User: The target is the Tol-pal system protein YbgF from Hyphomicrobiales, and the binder is a nanobody. Each chain is numbered straight through from its first residue.
Target sequence: MGPQVAALPSSGAPKDLFDLGSGQIQRQDYVAAEQTFRQFLTTYPSDRLVPEATYFLGESLFQRRDYKDAAENFLQVSTKYPNAPRAPEALLRLGQSLAALNEREAACATLGEVDRKYPRASSTVRQAVEREQKRAGC
Starting nanobody: QVQLVETGGGLVQPGGSLKLSCAASGSLADMSIHGWYRQAPGKQRELVATMLGDTSVSSEDSVKGRFTISRDNAKNTVYLQMNSLKPEDTAVYYCNALRFGYEYNRYWGQGTQVTVSS

Structure prediction before any mutation:
Amino acid sequence: MGPQVAALPSSGAPKDLFDLGSGQIQRQDYVAAEQTFRQFLTTYPSDRLVPEATYFLGESLFQRRDYKDAAENFLQVSTKYPNAPRAPEALLRLGQSLAALNEREAACATLGEVDRKYPRASSTVRQAVEREQKRAGC
Amino acid sequence: QVQLVETGGGLVQPGGSLKLSCAASGSLADMSIHGWYRQAPGKQRELVATMLGDTSVSSEDSVKGRFTISRDNAKNTVYLQMNSLKPEDTAVYYCNALRFGYEYNRYWGQGTQVTVSS
């Protein structure tokens, strides 16, 4: 996959698989969503939807309380795709995952980073950061 | 299987600088978060600097950007550059690493003493 002239904007198979996973999230089928987004990332690792697919894989794992794997995926969004639309939410979720793993100091540092790195994050995200900081004892 | 060993502590005058090293016996390339913590006598351990992945670094407000964490994968070593040292920075300093995923684990070093006094 070089820098040659690319095909038309991606539609079809990658988007179809992504939309399947999104529907699974919407109906809270996190077991299926995890499998679908893992398949997406394995099959289409360079697709433009990779940042959002990585986030939804993390969310599926988070909802299944697999915080170790959730943290890995949220970290990838936060560090590899810091400008992606869901990067602020991913950093919040990373902090929550660390708190669930009893990594209080790392969780507090991560949650504090949301406001520094994303000062224009939505009020919903900022309020969630404050709640999680309080809950973790930051 | 990873062991972390801190070196570089010692006595330094206020305003001085010190660079701590944290050598690893195993690969640091797979670590997800690195941190430097410190613990002064009678106080709880506190995080002073973190590195998320291999590129995103921050320091705590208590050190106000005077401390910088970095990593050299070729030397398998994490560093803490400490500048403008104050007596309040006197503590035992520990490095820490977290690995995520199914091989989740947390690693701590043994600590190195930093003393800032006249």
The structures and the binding results discussed here all come from computation, not from measurement. The first trial is F100V/Y104R, two replacements in CDR3. F100 becomes a smaller aliphatic residue and Y104 a long, positively charged one. What happens?

Model: The variant ranks far worse in the predictions, so the starting design remains the parent. There, the binder's F100 sits against the target's A71, E72, L75, L94 and L98, while Y104 lies on K68 and hydrogen-bonds to E103. With V100 and R104 the model finds no dependable placement, so no new contacts can be read. A likely reason is that valine fills less of the greasy patch and arginine brings positive charge towards K68, but the pair can't be separated.

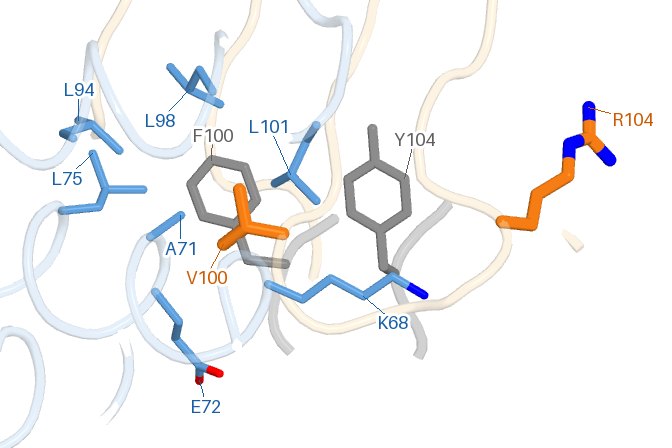
F100V/Y104R in close-up, with the old side chains gray, the new ones orange and the target's K68, A71, E72, L75, L94, L98 and L101 blue. These views use one predicted model apiece and draw its polar contacts as dashes; only those that persist from model to model count as bonds in the text.

User: Next is Y104K alone, which swaps the CDR3 tyrosine for lysine and leaves F100 in place. How does it do?

Model: It is expected to be a weaker binder, and the parent stays as it was. Y104 had both its packing on the target's K68 and its hydrogen bond to E103; K104 holds no lasting contact with the target. The binder's F100 also loses L75 and L94, though it wasn't changed. Lysine has no aromatic ring and would probably be repelled by K68, which has the same charge.

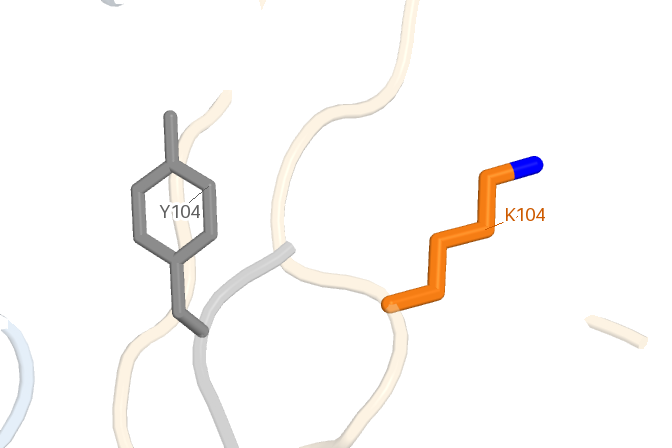
Y104K in close-up, the old binder laid onto the new pose, with no target residue close enough to be drawn.

User: The third trial moves to the other two loops with S32D/T55D, one replacement in CDR1 and one in CDR2. Both put a negative charge where there was a small hydroxyl side chain. What do the predictions say?

Model: This one ranks worse, and neither replacement is kept. S32 only grazed the target's L75, and D32 rests on it more fully. At position 55, a slight touch on T79 stays slight. The contacts therefore don't account for the drop. One possibility is that charged aspartate gains little beside L75 and T79, but which of the two does the harm is left open.

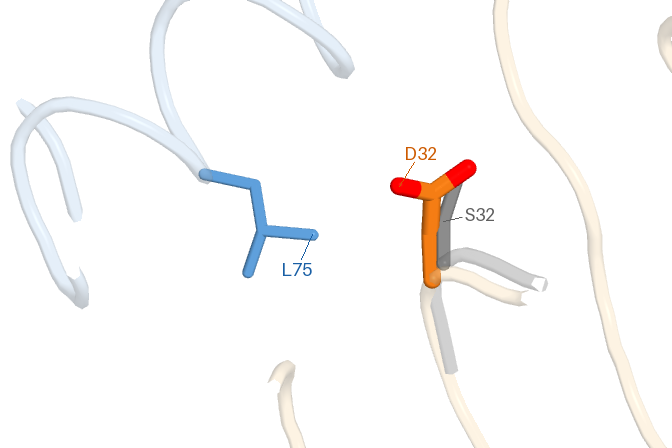
S32D in close-up, with the target's L75.

User: Then I33N/S58T: a polar residue for a greasy one in CDR1, and a slightly larger hydroxyl residue in CDR2. Where does that land?

Model: Far below the parent in the predicted ranking, so the parent is unchanged. The binder's I33 packs against the target's L98, and S58 makes only a light touch on E113. For the double variant, the model gives no reliable pose from which to read contacts. Putting polar asparagine against a leucine is the more obvious suspect, though S58T was never tried apart from it.

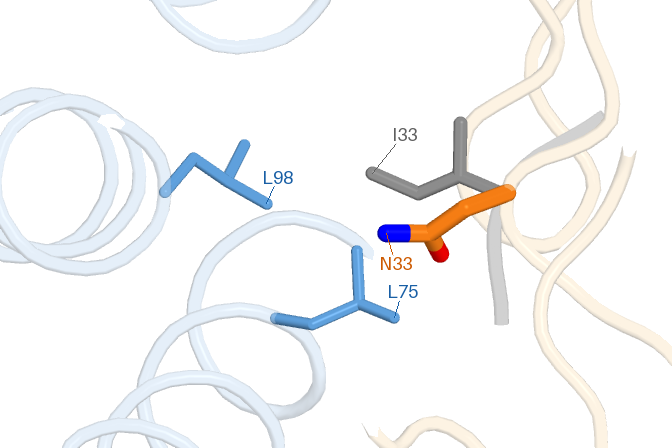
I33N in close-up, the variant laid onto the earlier design's pose, with the target's L75 and L98.

User: The fifth trial is T55I/L98I. In CDR2 a threonine becomes isoleucine, and in CDR3 a leucine becomes its branched isomer. Does that change the ranking?

Model: Yes, it ranks better, and both replacements carry forward into a new parent. T55 had only brushed the target's T79, whereas I55 packs against it. I98 keeps the contact that the binder's L98 made with E103. Elsewhere, the binder's L52 now reaches T110. The larger, greasier side chain at 55 plausibly helps by covering more of the helix surface, but the trial doesn't isolate it from L98I.

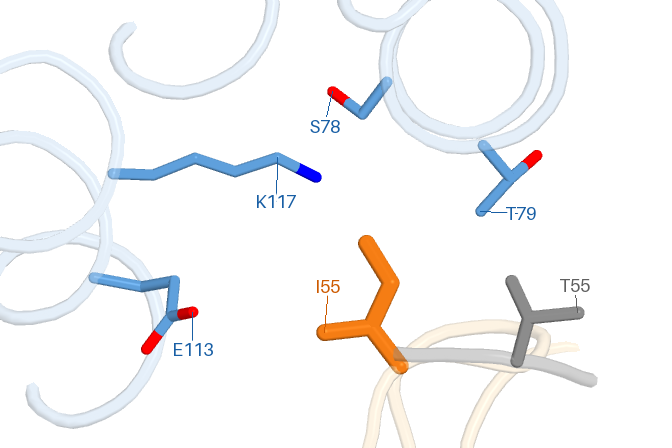
T55I in close-up, the old binder laid onto the new pose, with the target's S78, T79, E113 and K117.

User: With I55 and I98 now in the parent, the next trial is T50G, a single replacement at the start of CDR2 that removes the side chain. What is the result?

Model: T50G is predicted to bind more weakly, so T50 stays. Its threonine had a light contact with the target's A109, and G50 has none that lasts. The lost contact is small, so it may not be the whole story; glycine also makes a loop more flexible, which could add to the cost.

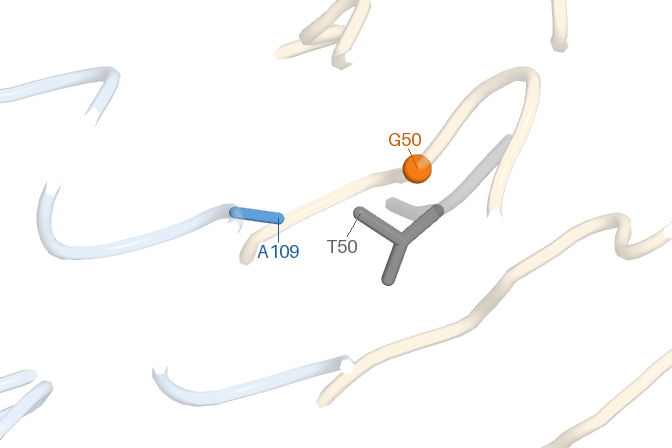
T50G in close-up, with the target's A109.

User: Now I55L/G101Y. Position 55 keeps a greasy side chain of the same size but a different shape, and the CDR3 glycine becomes a bulky aromatic. How does the pair fare?

Model: Worse than the parent by prediction, and both are dropped. I55 was packed on the target's T79, while L55 merely skims T79, E113 and K117. G101 had paired its backbone with that of K68 through a hydrogen bond; Y101 loses this and lies on E72 instead. The binder's F100 also gives up L75 and L94. Perhaps the bulk at 101 disturbs the loop, but either replacement could be responsible.

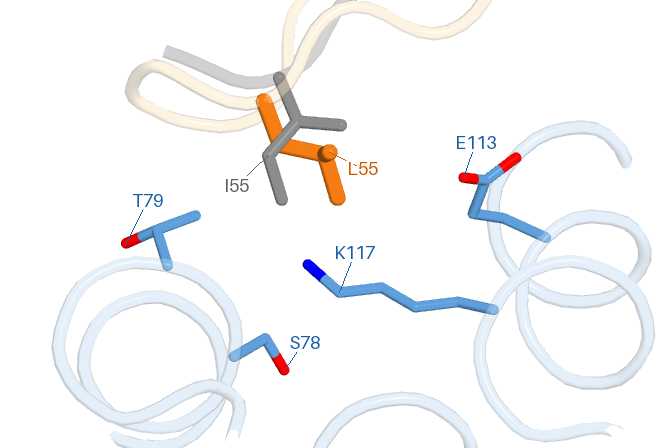
I55L in close-up, with the target's S78, T79, E113 and K117.

User: L52G is next, again a single replacement in CDR2, taking a large greasy side chain down to nothing. What does it do?

Model: It is expected to be a much weaker binder, and L52 is retained. In the parent, that leucine packs on the target's T110. Once it is gone, the model no longer settles on a trustworthy pose. Since nothing else was altered, the loss traces to this position, most likely because glycine offers no greasy surface to bury.

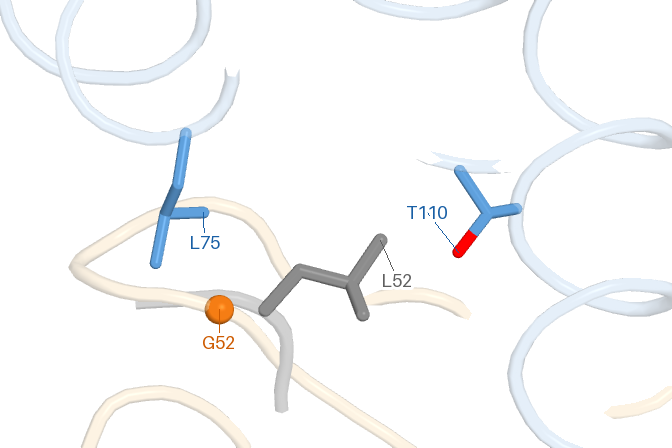
L52G in close-up, with the target's L75 and T110.

User: What about I98M in CDR3, which trades a branched greasy side chain for a longer, flexible one?

Model: No real change: the two are predicted to rank about level, and the parent keeps I98. Both isoleucine and methionine pack against the target's E103. Their similar size and greasiness probably let either do the same job, resting against the carbon part of the glutamate.

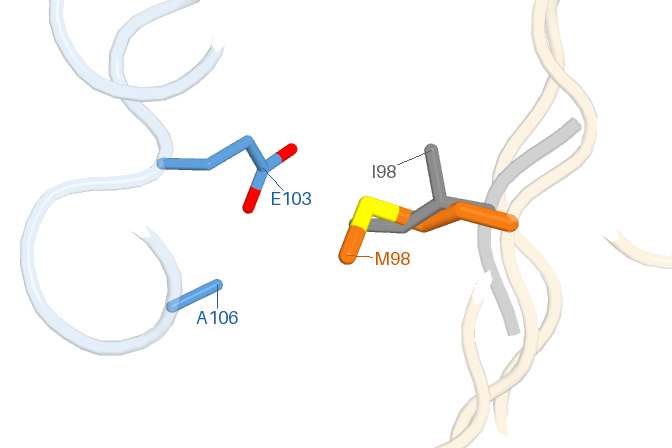
I98M in close-up, with the target's E103 and A106.

User: The tenth trial is S32D/Y102P. The CDR1 aspartate returns, this time alongside a CDR3 tyrosine turned into proline. Which way does it go?

Model: This pair ranks better, and D32 and P102 join the parent. The contacts give a mixed account. D32 packs on the target's L75 but sits near E72, which has the same charge. P102 trades a faint touch on D69 for one on K68. The binder's F100 lets go of L94, and G101 loses its backbone bond with K68. One plain benefit is that the binder's K64 is no longer close to the equally positive R116. That may help, but it hardly explains the whole gain, and neither replacement can claim it alone.

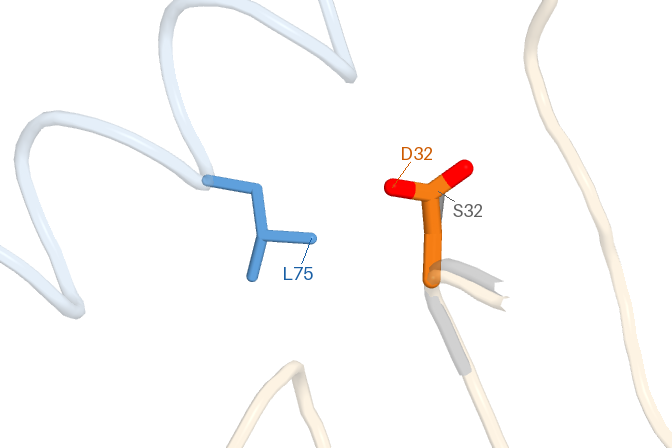
S32D in close-up, with the target's L75.

User: From that parent, L52I/I55V reshapes two greasy side chains in CDR2, with the second also made smaller. What follows?

Model: The variant is expected to be a weaker binder, so L52 and I55 remain. I52 still packs on the target's T110, as leucine did. I55 had been lying on S78 and T79, but V55 only grazes K117. D32 also moves away from E72, which ought to be welcome. The shorter valine probably reaches too little of the helix, though L52I can't be cleared.

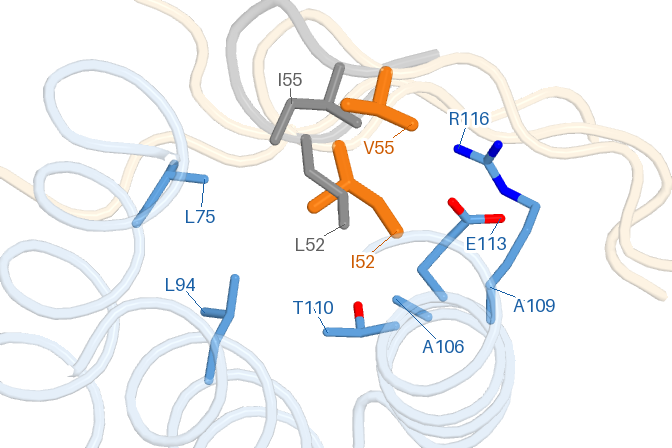
L52I/I55V in close-up, with the target's L75, L94, A106, A109, T110, E113 and R116.

User: F100L is tried by itself, replacing the CDR3 aromatic with a smaller aliphatic residue. How does it compare?

Model: It ranks better, and L100 becomes part of the parent. F100 was on the target's A71, E72 and L98; L100 stays on A71 and E72 and exchanges L98 for L75. Nearby, the backbone hydrogen bond between G101 and K68 returns, and P102 now packs on D69. As the only replacement, F100L earns the credit. Leucine's smaller size may let the loop sit closer to the target.

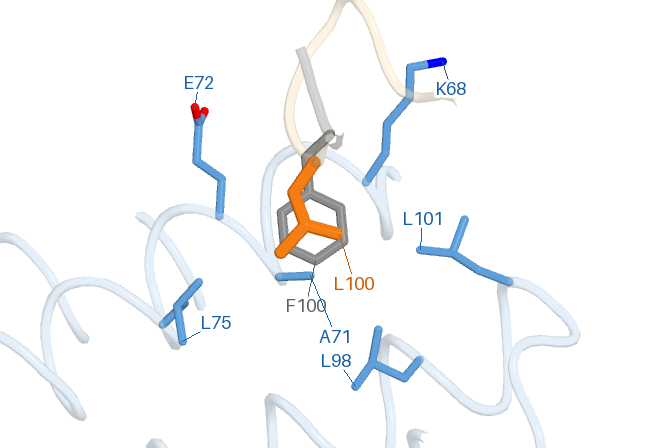
F100L in close-up, with the target's K68, A71, E72, L75, L98 and L101.

User: Then S58N/N105R, with a larger polar residue in CDR2 and a positive charge in CDR3. Any effect?

Model: Essentially none is predicted, and the parent stays put. Neither S58 nor N105 has a lasting contact with the target, and neither do N58 and R105. Side chains that don't meet the target would be expected to matter little.

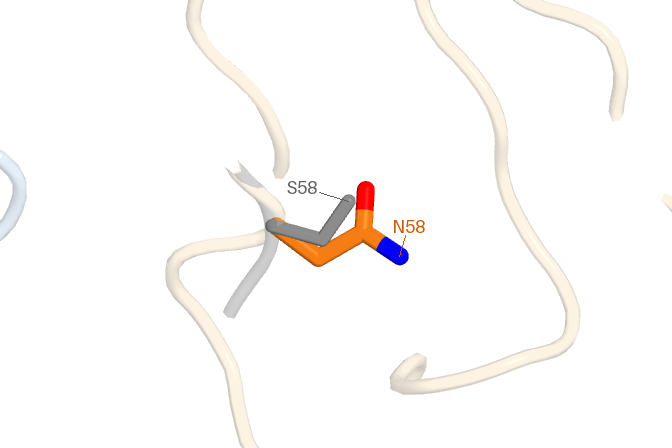
S58N in close-up, with no target residue close enough to be drawn.

User: D32F/G101Q puts a large aromatic in CDR1 and a longer polar side chain on the CDR3 glycine. What is the outcome?

Model: A far worse predicted ranking, so D32 and G101 are kept. F32 actually gathers contacts, packing on the target's A71, E72, L75 and L94, where D32 had L75 and an unfavorable neighbor in E72. Q101 lies on E72, but the backbone bond to K68 is gone, and so is P102's packing on D69. The extra bulk may push the CDR3 loop out of place, though the trial doesn't show which replacement is to blame.

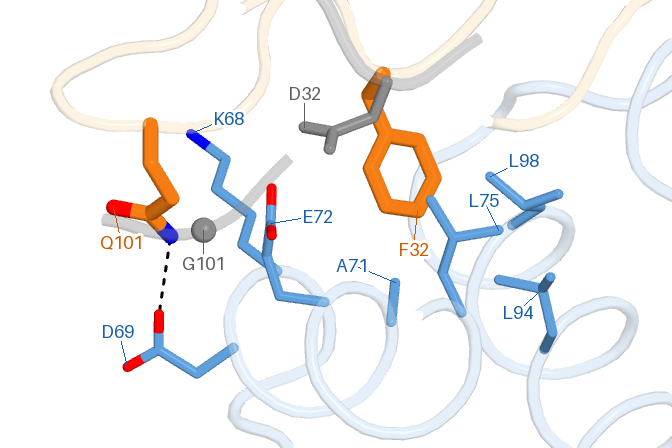
D32F/G101Q in close-up, with the target's K68, D69, A71, E72, L75, L94 and L98.

User: And V57I/R106S? One slightly enlarges a greasy CDR2 residue, and the other removes a positive charge from CDR3.

Model: The predictions put it about even with the parent, which is left unchanged. I57 packs on the target's E113 just as V57 did. R106 formed a salt bridge with E103, and S106 hydrogen-bonds to it instead. I55 loses S78. The surviving polar link to E103 may soften the loss of charge, or I57 may compensate; the pair doesn't tell.

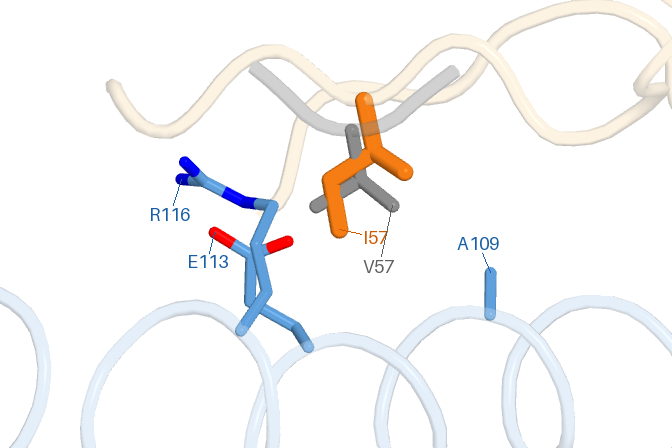
V57I in close-up, with the target's A109, E113 and R116.

User: Which design comes out best overall?

Model: The one reached with F100L. It carries S32D, T55I, L98I, F100L and Y102P relative to the start, and is predicted to rank far better than the starting design.
Best design: QVQLVETGGGLVQPGGSLKLSCAASGSLADMDIHGWYRQAPGKQRELVATMLGDISVSSEDSVKGRFTISRDNAKNTVYLQMNSLKPEDTAVYYCNAIRLGPEYNRYWGQGTQVTVSS

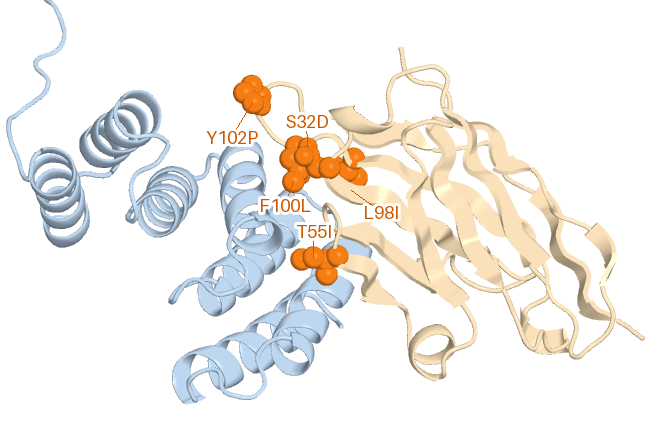
The whole final complex, with the target pale blue, the binder pale orange and the side chains that differ from the start shown as orange spheres.

User: So what does this target want from a binder?

Model: The predictions favor greasy side chains set against its helices, with a few well-placed polar links at the edge. The clearest lessons come from single replacements. Position 100 wants a greasy residue over A71, E72 and L75, with leucine favored over phenylalanine. Position 52 needs a real side chain by T110, and leucine serves, while glycine is heavily penalized. Threonine is favored over glycine at 50, near A109. Y104 should stay aromatic, because it both packs on K68 and bonds to E103, and lysine there ranks worse. At 98, isoleucine and methionine do equally well against E103.

Other lessons are less certain, because replacements came together. Isoleucine looks best at 55, beside S78 and T79: it arrived in a better-ranked pair, while aspartate, leucine and valine each appeared in worse ones. I33 is best left greasy against the target's L98. Glycine at 101 can bond to K68 through its backbone, and both trials that enlarged it ranked worse. D32 appeared in one worse pair and one better pair, the latter with P102, so its own value is unsettled. Positions 58 and 105 tolerated a joint change, as did 57 and 106, where contact with E113 and a polar link to E103 survived.

What to avoid, then, is extra positive charge facing K68, a polar residue in the greasy contact at 33, glycine at 50 or 52, and bulk at 101.